Student: The target is a putative enzyme related to lactoylglutathione lyase, from Micrococcaceae, and the binder is an antibody Fv.

Target sequence: MKIDQAHVLVNDQDAAKAFYTEVLGFEVETDFASGDFRWLALRAPGPDAGAALVLGRAEGAAVAFQNETRLAGMPAFVLTLTGGHEEFERIRARGAEVISEPQQQEYGGTDALINDTVGNIICLHQD

Starting design: VH: EVQLVQSGAEVKKPGESLKISCKGSGYTFTDYAIGWVRQMPGKGLEWMGYIIPLVSVTRYSEKFKVQVTISADKSISTAYLQWSSLKASDTAMYYCARLGPLSQGLGSLYVWGQGTLVTVSS VL: DIVMTQTPLSLSVTPGQPASISCRSSQSLSVPYMPTQLHWYLQKPGQSPQLLIYEVSNRFSGVPDRFSGSGSGTDFTLKISRVEAEDVGVYYCMQSLFLRGTFGQGTKVEIK

Predicted complex (target, then binder):
């Protein structure tokens, strides 16, 4: 079995769409809106794309959860950069705020942390 | 400049209530959590808990969970530590501290207040 | 609660000599894809604590390069390469994993 879709909280769906497509290079799978409801699903490019991410607007208790997990340093999700360090530098050059520079980890690989500007920390992992 | 200015020293009797304050300036108050740290006379530092003012979420270390109340007033950029009934064992220095920005140590105590000495004696 | 144990609890150092302080956690602070939340503070006599090192090894702004941190898992070390008179005070390690912080007991550093 594999995960086909997962949900990520964001504090601004328009800003999230811009960051995820323009900085991370994600492609829009679905962008449906009706009234104040919006279903925004994005997927990483290429043949190794994993689950689609549904970027849902945080409201009420979800705002508290998003803030607390971010302040605790919990990544909302982890991206493996198949393009390695060169892909990391391209993401930085497109404007990503780097919270933690790429560092070799005891559990294997190299991890960096970035700010997605919509309330989340993202871990950028290199094998 | 980021600053945390705490209310002045307090001399109290057992059973009295107390509310001490920590006013933040030089930054957007609701962007960061504020933690509280106790230091009993001649002793080390003890983590008490924190508040996220934006969403009014508070968390306490288990030792302090029923002994104090942490709160904040966003409109005046101020966090509070409060006792409903003080004990002599509450005699200590109390510090507030702001958690660091994302790029300078998540969960670190980045900026500290000057401390508030609370003395509780009969 | 994660217990943080510092050794030694007291240290007397000749000026210009190195110093080393150990901090051990009761369980691993390593969680995949998260920064290791281990920090060091100095409380000089009569002052509020101040941040020295965040996330194991990163010096806070304005901290001299004679201070260094290292370690992983359960074992962490703060080193002062050449102790100066201004370095006297009590040093604390702190873990803040999942914002459930705990401090070590403190290590008092004195000049002899």
């Amino acid at each position: 079995m594999k995960i086909d879709q997962a949900h990520v909280l964001v504090n601004d769906q328009d800003a999230a769409k811009a960051f995820y497509t323009e900085v991370l290079g994600f492609e829009v799978e679905t962008d449906f809106a009706s009234g104040d409801f919006r279903w925004l699903a994005l997927r990483a490019p290429g043949p190794d794309a994993g689950a689609a991410l549904v970027l849902g607007r945080a409201e009420g208790a979800a705002v508290a959860f998003q803030n607390e997990t971010r302040l605790a340093g919990m990544p909302a999700f982890v991206l493996t950069l198949t393009g390695g360090h060169e892909e990391f530098e391209r993401i930085r050059a497109r404007g990503a705020e780097v919270i933690s520079e790429p560092q070799q980890q005891e559990y294997g690989g190299t991890d960096a942390l970035i700010n997605d500007t919509v309330g989340n920390i993202i871990c950028l992992h290199q094998d | 400049e980021v600053q945390l200015v705490q209310s002045g020293a307090e001399v109290k009797k057992p059973g009295e209530s107390l509310k001490i304050s920590c006013k933040g300036s030089g930054y957007t108050f609701t962007d960061y959590a504020i933690g509280w740290v106790r230091q009993m006379p001649g002793k080390g530092l003890e983590w008490m808990g924190y508040i996220i003012p934006l969403v009014s979420v508070t968390r306490y270390s288990e030792k302090f969970k029923v002994q104090v109340t942490i709160s904040a007033d966003k409109s005046i950029s101020t966090a509070y530590l409060q006792w409903s009934s003080l004990k002599a064992s509450d005699t200590a220095m109390y510090y507030c501290a702001r958690l660091g920005p994302l790029s300078q140590g998540l969960g670190s105590l980045y900026v500290w207040g000057q401390g508030t000495l609370v003395t509780v004696s009969s | 609660d994660i217990v943080m144990t510092q050794t030694p609890l007291s240290l007397s150092v000749t000026p210009g000599q190195p110093a080393s302080i150990s901090c051990r956690s009761s369980q691993s602070l390593s969680v995949p894809y998260m920064p290791t939340q281990l920090h060091w503070y100095l409380q000089k006599p009569g002052q509020s604590p101040q941040l020295l090192i965040y996330e194991v090894s990163n010096r806070f702004s304005g901290v001299p390069d004679r201070f260094s941190g290292s370690g992983s898992g359960t074992d962490f070390t703060l080193k002062i390469s050449r102790v100066e008179a201004e370095d006297v005070g009590v040093y604390y390690c702190m873990q803040s994993l999942f914002l459930r912080g705990t401090f070590g007991q403190g290590t008092k550093v004195e000049i002899k």

How does this design sit on the target?

Tutor: The predictions cannot place it reliably. Every structure and outcome we discuss comes from computation, with no affinity measured. Residues are numbered sequentially along each chain, not by an antibody scheme. Each variant is compared with the parent, meaning the best design so far.

Student: What does heavy-chain Pro101→Gly do in CDR-H3?

Tutor: With the starting pose uncertain, the proline has no contacts to describe. Predicted binding is far stronger with glycine, and this variant becomes the parent. Gly101 makes no consistent contact with the target, so the effect is probably indirect. Proline restricts the backbone, and removing it may let the loop bring neighboring residues into place.

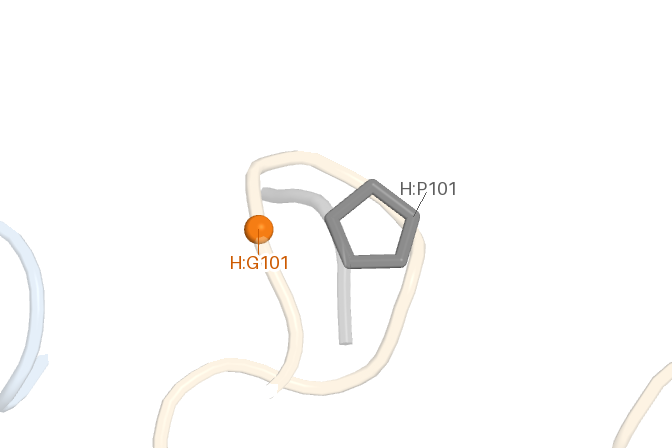
Heavy-chain Pro101→Gly, with no target residue near enough to draw; close-ups show the old side chain in gray, the new in orange and target residues in blue. The close-ups each come from a single predicted structure, whose polar contacts are dashed; the text goes by what most predictions agree on, which may be fewer bonds.

Student: What about heavy-chain Arg59→Thr, in CDR-H2?

Tutor: The arginine lies against Glu68 on a target helix and forms a salt bridge with it. With threonine, predicted affinity is much lower, and the binder no longer has a reliable placement. A short, neutral side chain presumably lacks both the reach and the charge to pair with that glutamate.

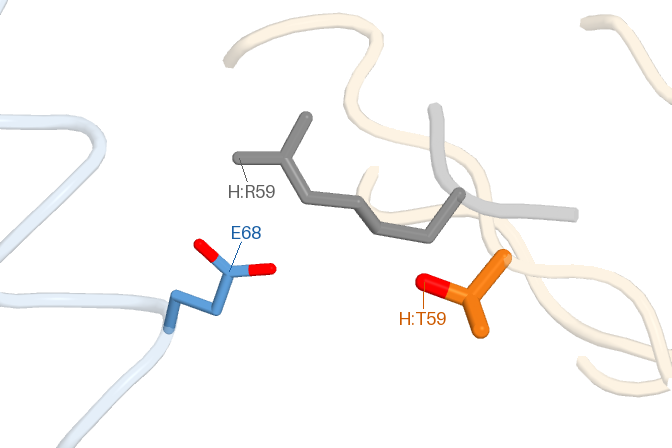
Heavy-chain Arg59→Thr beside target Glu68.

Student: Back in CDR-H3, how does heavy-chain Leu102→Gly fare?

Tutor: The leucine rests against target Ile99 and Asn115. Removing its side chain is expected to hurt badly. Glycine only grazes Ile99, although heavy-chain Leu106 now meets that residue and heavy-chain Asp31 gains a backbone hydrogen bond to target Arg70. Those additions apparently cannot replace the nonpolar surface that Leu102 buries, so leucine stays.

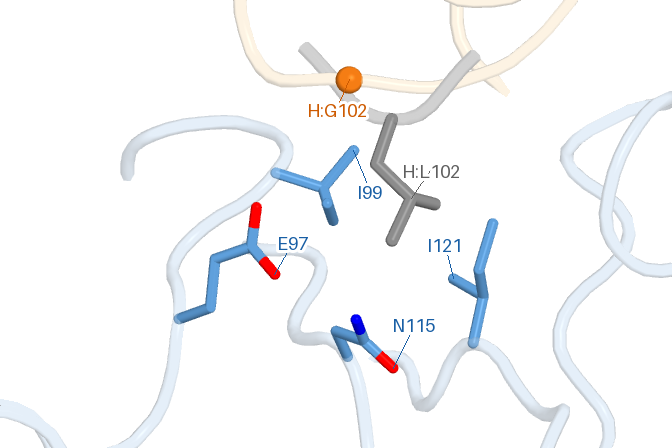
Heavy-chain Leu102→Gly with target Glu97, Ile99, Asn115 and Ile121.

Student: And heavy-chain Arg59→Gln? Glutamine is longer than threonine.

Tutor: It replaces the same packing and salt bridge with target Glu68. Predicted binding is again far weaker, and the pose becomes uncertain. Glutamine can donate hydrogen bonds but carries no charge, which suggests that polarity alone is insufficient here.

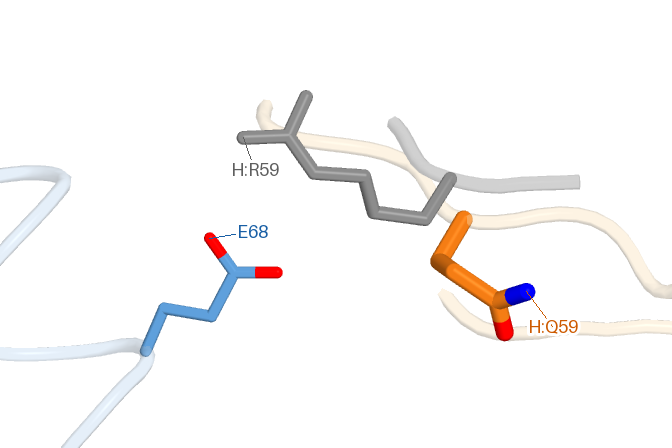
Heavy-chain Arg59→Gln beside target Glu68.

Student: What happens with light-chain Ser30→Leu, in CDR-L1?

Tutor: The serine hydrogen-bonds to Glu106 in a target loop. Predicted affinity is higher with leucine, and the substitution is carried forward. Leu30 trades that bond for packing against target Glu106 and Tyr107. Elsewhere, heavy-chain Ser103 gains a hydrogen bond to the backbone of target Ile99, and heavy-chain Leu106 settles against target Leu71. Covering the tyrosine may be worth more than a bond for which water competes, though the distant contacts could also contribute.

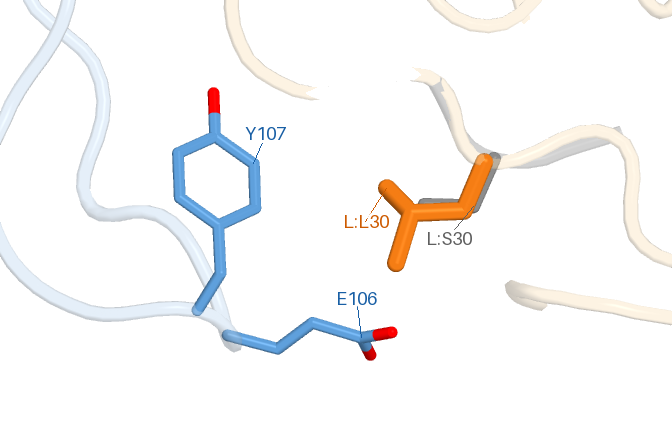
Light-chain Ser30→Leu with target Glu106 and Tyr107.

Student: Further along that loop, what does light-chain Gln37→Ile do?

Tutor: The glutamine just brushes target Ala72 and Gly73. This substitution is expected to hurt, and it is dropped. Isoleucine keeps only a faint contact with Ala72. Light-chain Met34 gains target Gly73, heavy-chain Leu106 shifts from target Leu71 to Ile121, and the heavy-chain Ser103 hydrogen bond disappears. A branched, nonpolar residue here may disturb how the loops sit together.

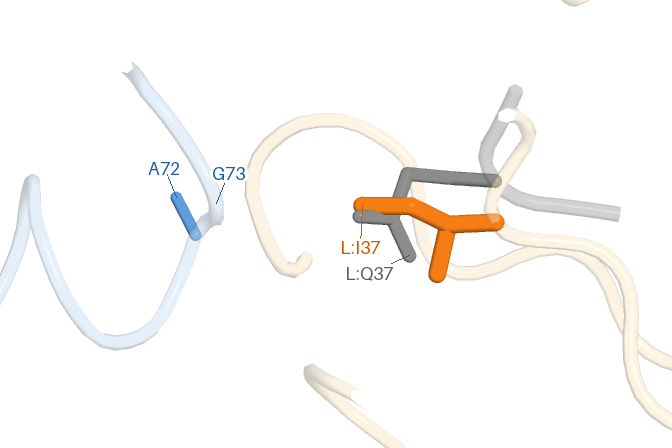
Light-chain Gln37→Ile near target Ala72 and Gly73.

Student: How about light-chain Pro32→Lys, also in CDR-L1?

Tutor: The proline leans on target Tyr107. Predicted binding is essentially unchanged, so the parent keeps proline. Lysine contacts the same tyrosine, and its hydrocarbon stem probably offers a surface comparable to the proline ring.

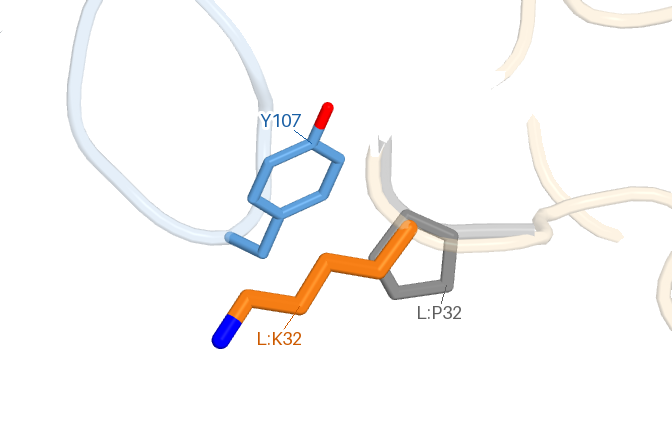
Light-chain Pro32→Lys beside target Tyr107.

Student: And next door, light-chain Tyr33→Ile?

Tutor: The tyrosine nestles against target Val78, Cys123 and His125, all on strands, and against Tyr107, to which it also makes a backbone hydrogen bond. Predicted affinity is far lower with isoleucine. The hydrogen bond survives, and the side chain touches target Pro75, Val78 and Cys123, but its packing with Tyr107 and His125 is gone. Light-chain Leu30 also loses target Glu106. A short, branched group seems a poor replacement for a flat ring on this surface.

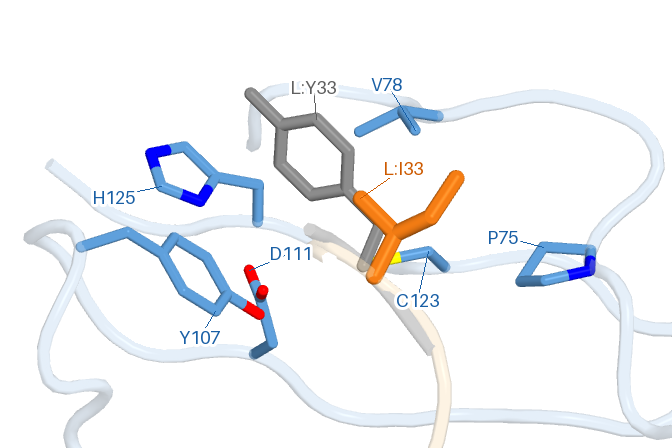
Light-chain Tyr33→Ile among target Pro75, Val78, Tyr107, Asp111, Cys123 and His125.

Student: On the other chain, what comes of heavy-chain Ala33→Trp, in CDR-H1?

Tutor: The alanine makes only glancing contact with target Leu71. Tryptophan leaves predicted binding much weaker. It does reach target Asn67, Glu68 and Leu71, and other binder residues gain contacts with target Arg70 and Gly73. However, heavy-chain Ile52 loses Leu71, and heavy-chain Ser103 loses its hydrogen bond. The large ring probably displaces an arrangement that already fits, so new contacts need not mean a better interface.

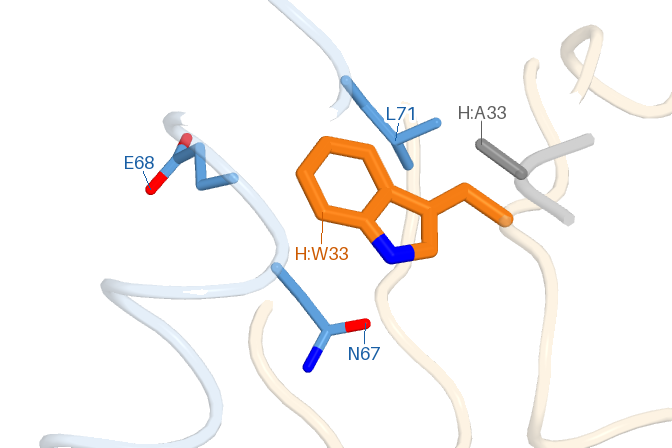
Heavy-chain Ala33→Trp with target Asn67, Glu68 and Leu71.

Student: What does heavy-chain Arg59→His give?

Tutor: The parent still has arginine paired with target Glu68. Predicted affinity is lower with histidine, which holds no lasting contact with the target. It is shorter and mostly uncharged at neutral pH. Together with threonine and glutamine, this points to a need for a long, positively charged side chain.

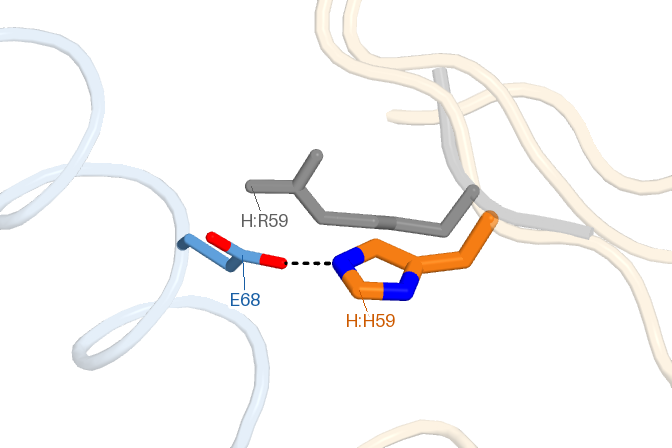
Heavy-chain Arg59→His beside target Glu68.

Student: How does light-chain Tyr33→Leu compare with the parent?

Tutor: Again, the tyrosine contacts target Val78, Tyr107, Cys123 and His125. Leucine is expected to hurt severely, and the complex can no longer be modelled with confidence. Since isoleucine also fares poorly, hydrophobicity alone appears not to satisfy this site.

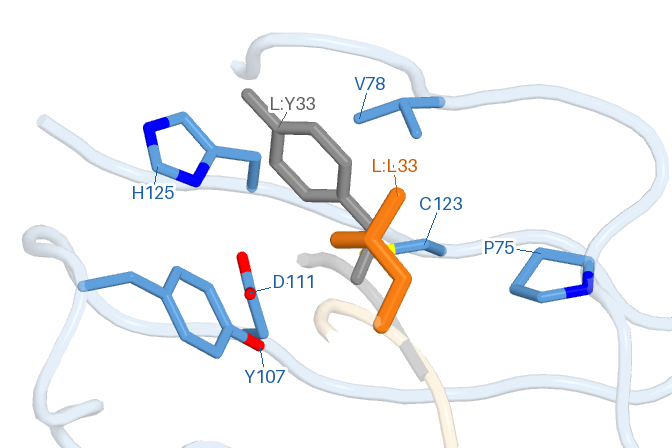
Light-chain Tyr33→Leu among target Pro75, Val78, Tyr107, Asp111, Cys123 and His125.

Student: In CDR-L3, what about light-chain Phe98→Ser?

Tutor: The phenylalanine lies against Met74 in a target loop. With serine, predicted binding is far weaker. The small polar side chain only skims target Ala72, and the heavy-chain Ser103 hydrogen bond is lost as well. Aromatic rings pack well against methionine, and giving up that pairing is the likely cost.

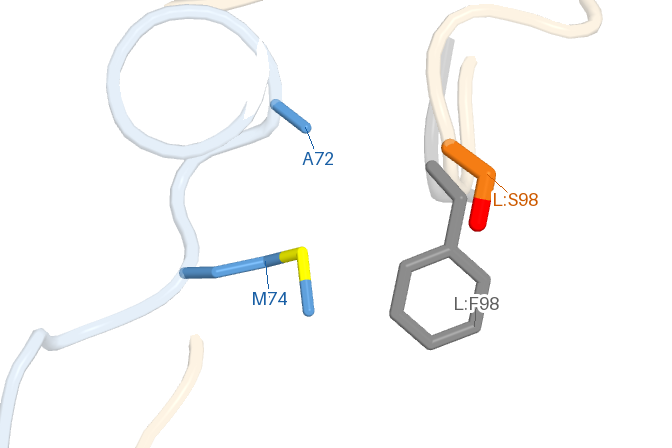
Light-chain Phe98→Ser with target Ala72 and Met74.

Student: What happens with heavy-chain Gly107→Asn, in CDR-H3?

Tutor: The glycine has a marginal contact with target Leu71. Predicted affinity is lower for the variant, so glycine stays. Asparagine packs against target Ala72 and hydrogen-bonds to its backbone. Meanwhile, heavy-chain Val57 loses target Ala64, heavy-chain Leu102 loses target Ile121, and heavy-chain Ser103 loses its bond to target Ile99. Making room for a side chain may pull the binder away from more useful contacts.

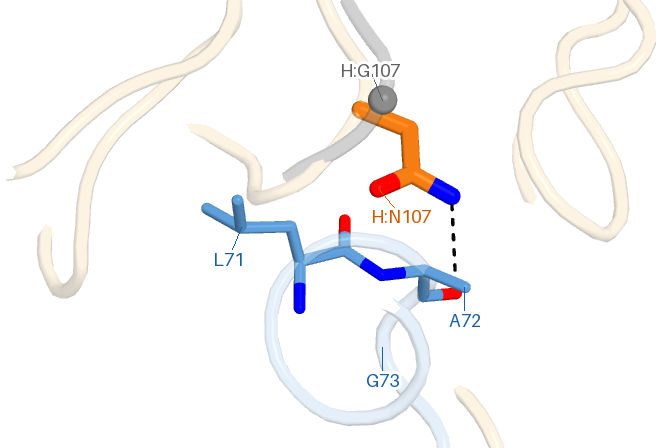
Heavy-chain Gly107→Asn near target Leu71, Ala72 and Gly73.

Student: And light-chain Tyr33→His?

Tutor: This replaces the ring that meets target Val78, Tyr107, Cys123 and His125. Predicted binding is stronger, and the variant becomes the parent. Histidine gives up packing with Tyr107 but keeps the backbone hydrogen bond to it, still contacts Val78, Cys123 and His125, and adds a hydrogen bond to target Asp111. It plausibly preserves the flat shape that isoleucine and leucine lack while offering a ring nitrogen to the aspartate.

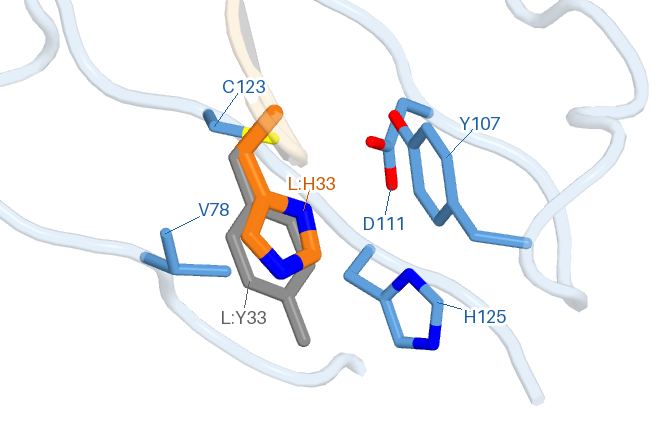
Light-chain Tyr33→His among target Val78, Tyr107, Asp111, Cys123 and His125.

Student: Staying in CDR-L1, what does light-chain Pro35→Lys do?

Tutor: The proline sits against Leu113 on a target strand. Lysine is expected to help, and it is carried forward. It contacts the same leucine, while light-chain Gln37 loses a hydrogen bond to the backbone of target Ala72. These contacts do not explain the gain. A freer backbone or a positive charge facing an acidic target might contribute, but that is conjecture.

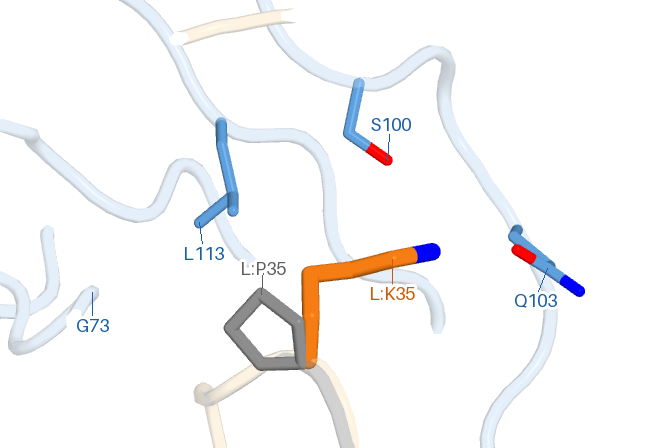
Light-chain Pro35→Lys with target Gly73, Ser100, Gln103 and Leu113.

Student: What if that position changes again, with light-chain Lys35→Phe?

Tutor: The lysine's packing partner is target Leu113. With phenylalanine, predicted affinity is much lower, so lysine stays. The ring keeps Leu113 and adds target Ser100 and Gln103, so lost contact is not the explanation. Perhaps a rigid, bulky hydrophobe suits those polar neighbors poorly.

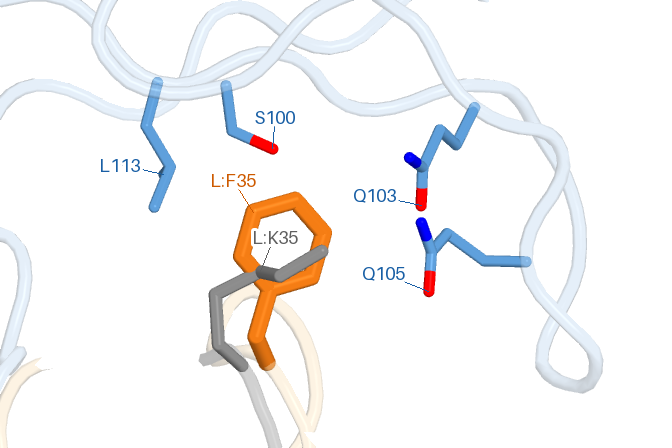
Light-chain Lys35→Phe with target Ser100, Gln103, Gln105 and Leu113.

Student: Which design ranks highest overall?

Tutor: The one combining heavy-chain Pro101→Gly with light-chain Ser30→Leu, Tyr33→His and Pro35→Lys. Its predicted binding is far stronger than the starting design's, and its interface is modelled with confidence.

Final design: VH: EVQLVQSGAEVKKPGESLKISCKGSGYTFTDYAIGWVRQMPGKGLEWMGYIIPLVSVTRYSEKFKVQVTISADKSISTAYLQWSSLKASDTAMYYCARLGGLSQGLGSLYVWGQGTLVTVSS VL: DIVMTQTPLSLSVTPGQPASISCRSSQSLLVPHMKTQLHWYLQKPGQSPQLLIYEVSNRFSGVPDRFSGSGSGTDFTLKISRVEAEDVGVYYCMQSLFLRGTFGQGTKVEIK

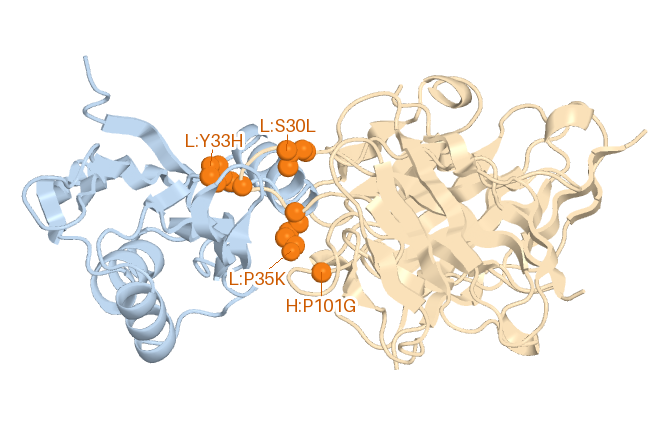
The whole final complex, with the target in pale blue, the binder in pale orange and side chains that differ from the start as orange spheres.

Student: So what does this target want from a binder?

Tutor: Along the target helix, the predictions favor a long, positive side chain at heavy-chain position 59, where arginine pairs with Glu68. Heavy-chain Tyr50 hydrogen-bonds to the same glutamate, while heavy-chain Ile52, Val55, Val57 and Leu106 and light-chain Leu99 cover the helix, though no variant tests them directly. Large hydrophobic residues are favored where heavy-chain Leu102 meets target Ile99, Asn115 and Ile121, and where light-chain Phe98 meets target Met74.

In light-chain CDR-L1, the predictions favor leucine at position 30 against target Glu106 and Tyr107, and a flat, polar ring at 33, preferably histidine bonded to target Asp111. Lysine ranks best of the residues compared at 35, while 32 accepts proline or lysine.

They also favor keeping heavy-chain Ala33, Gly101 and Gly107 small and light-chain Gln37 polar. The changes expected to hurt most are removing the salt bridge, stripping the hydrophobic anchors, putting an aliphatic residue at light-chain 33, and adding a bulky ring at heavy-chain 33 or light-chain 35, even when that ring touches more of the target.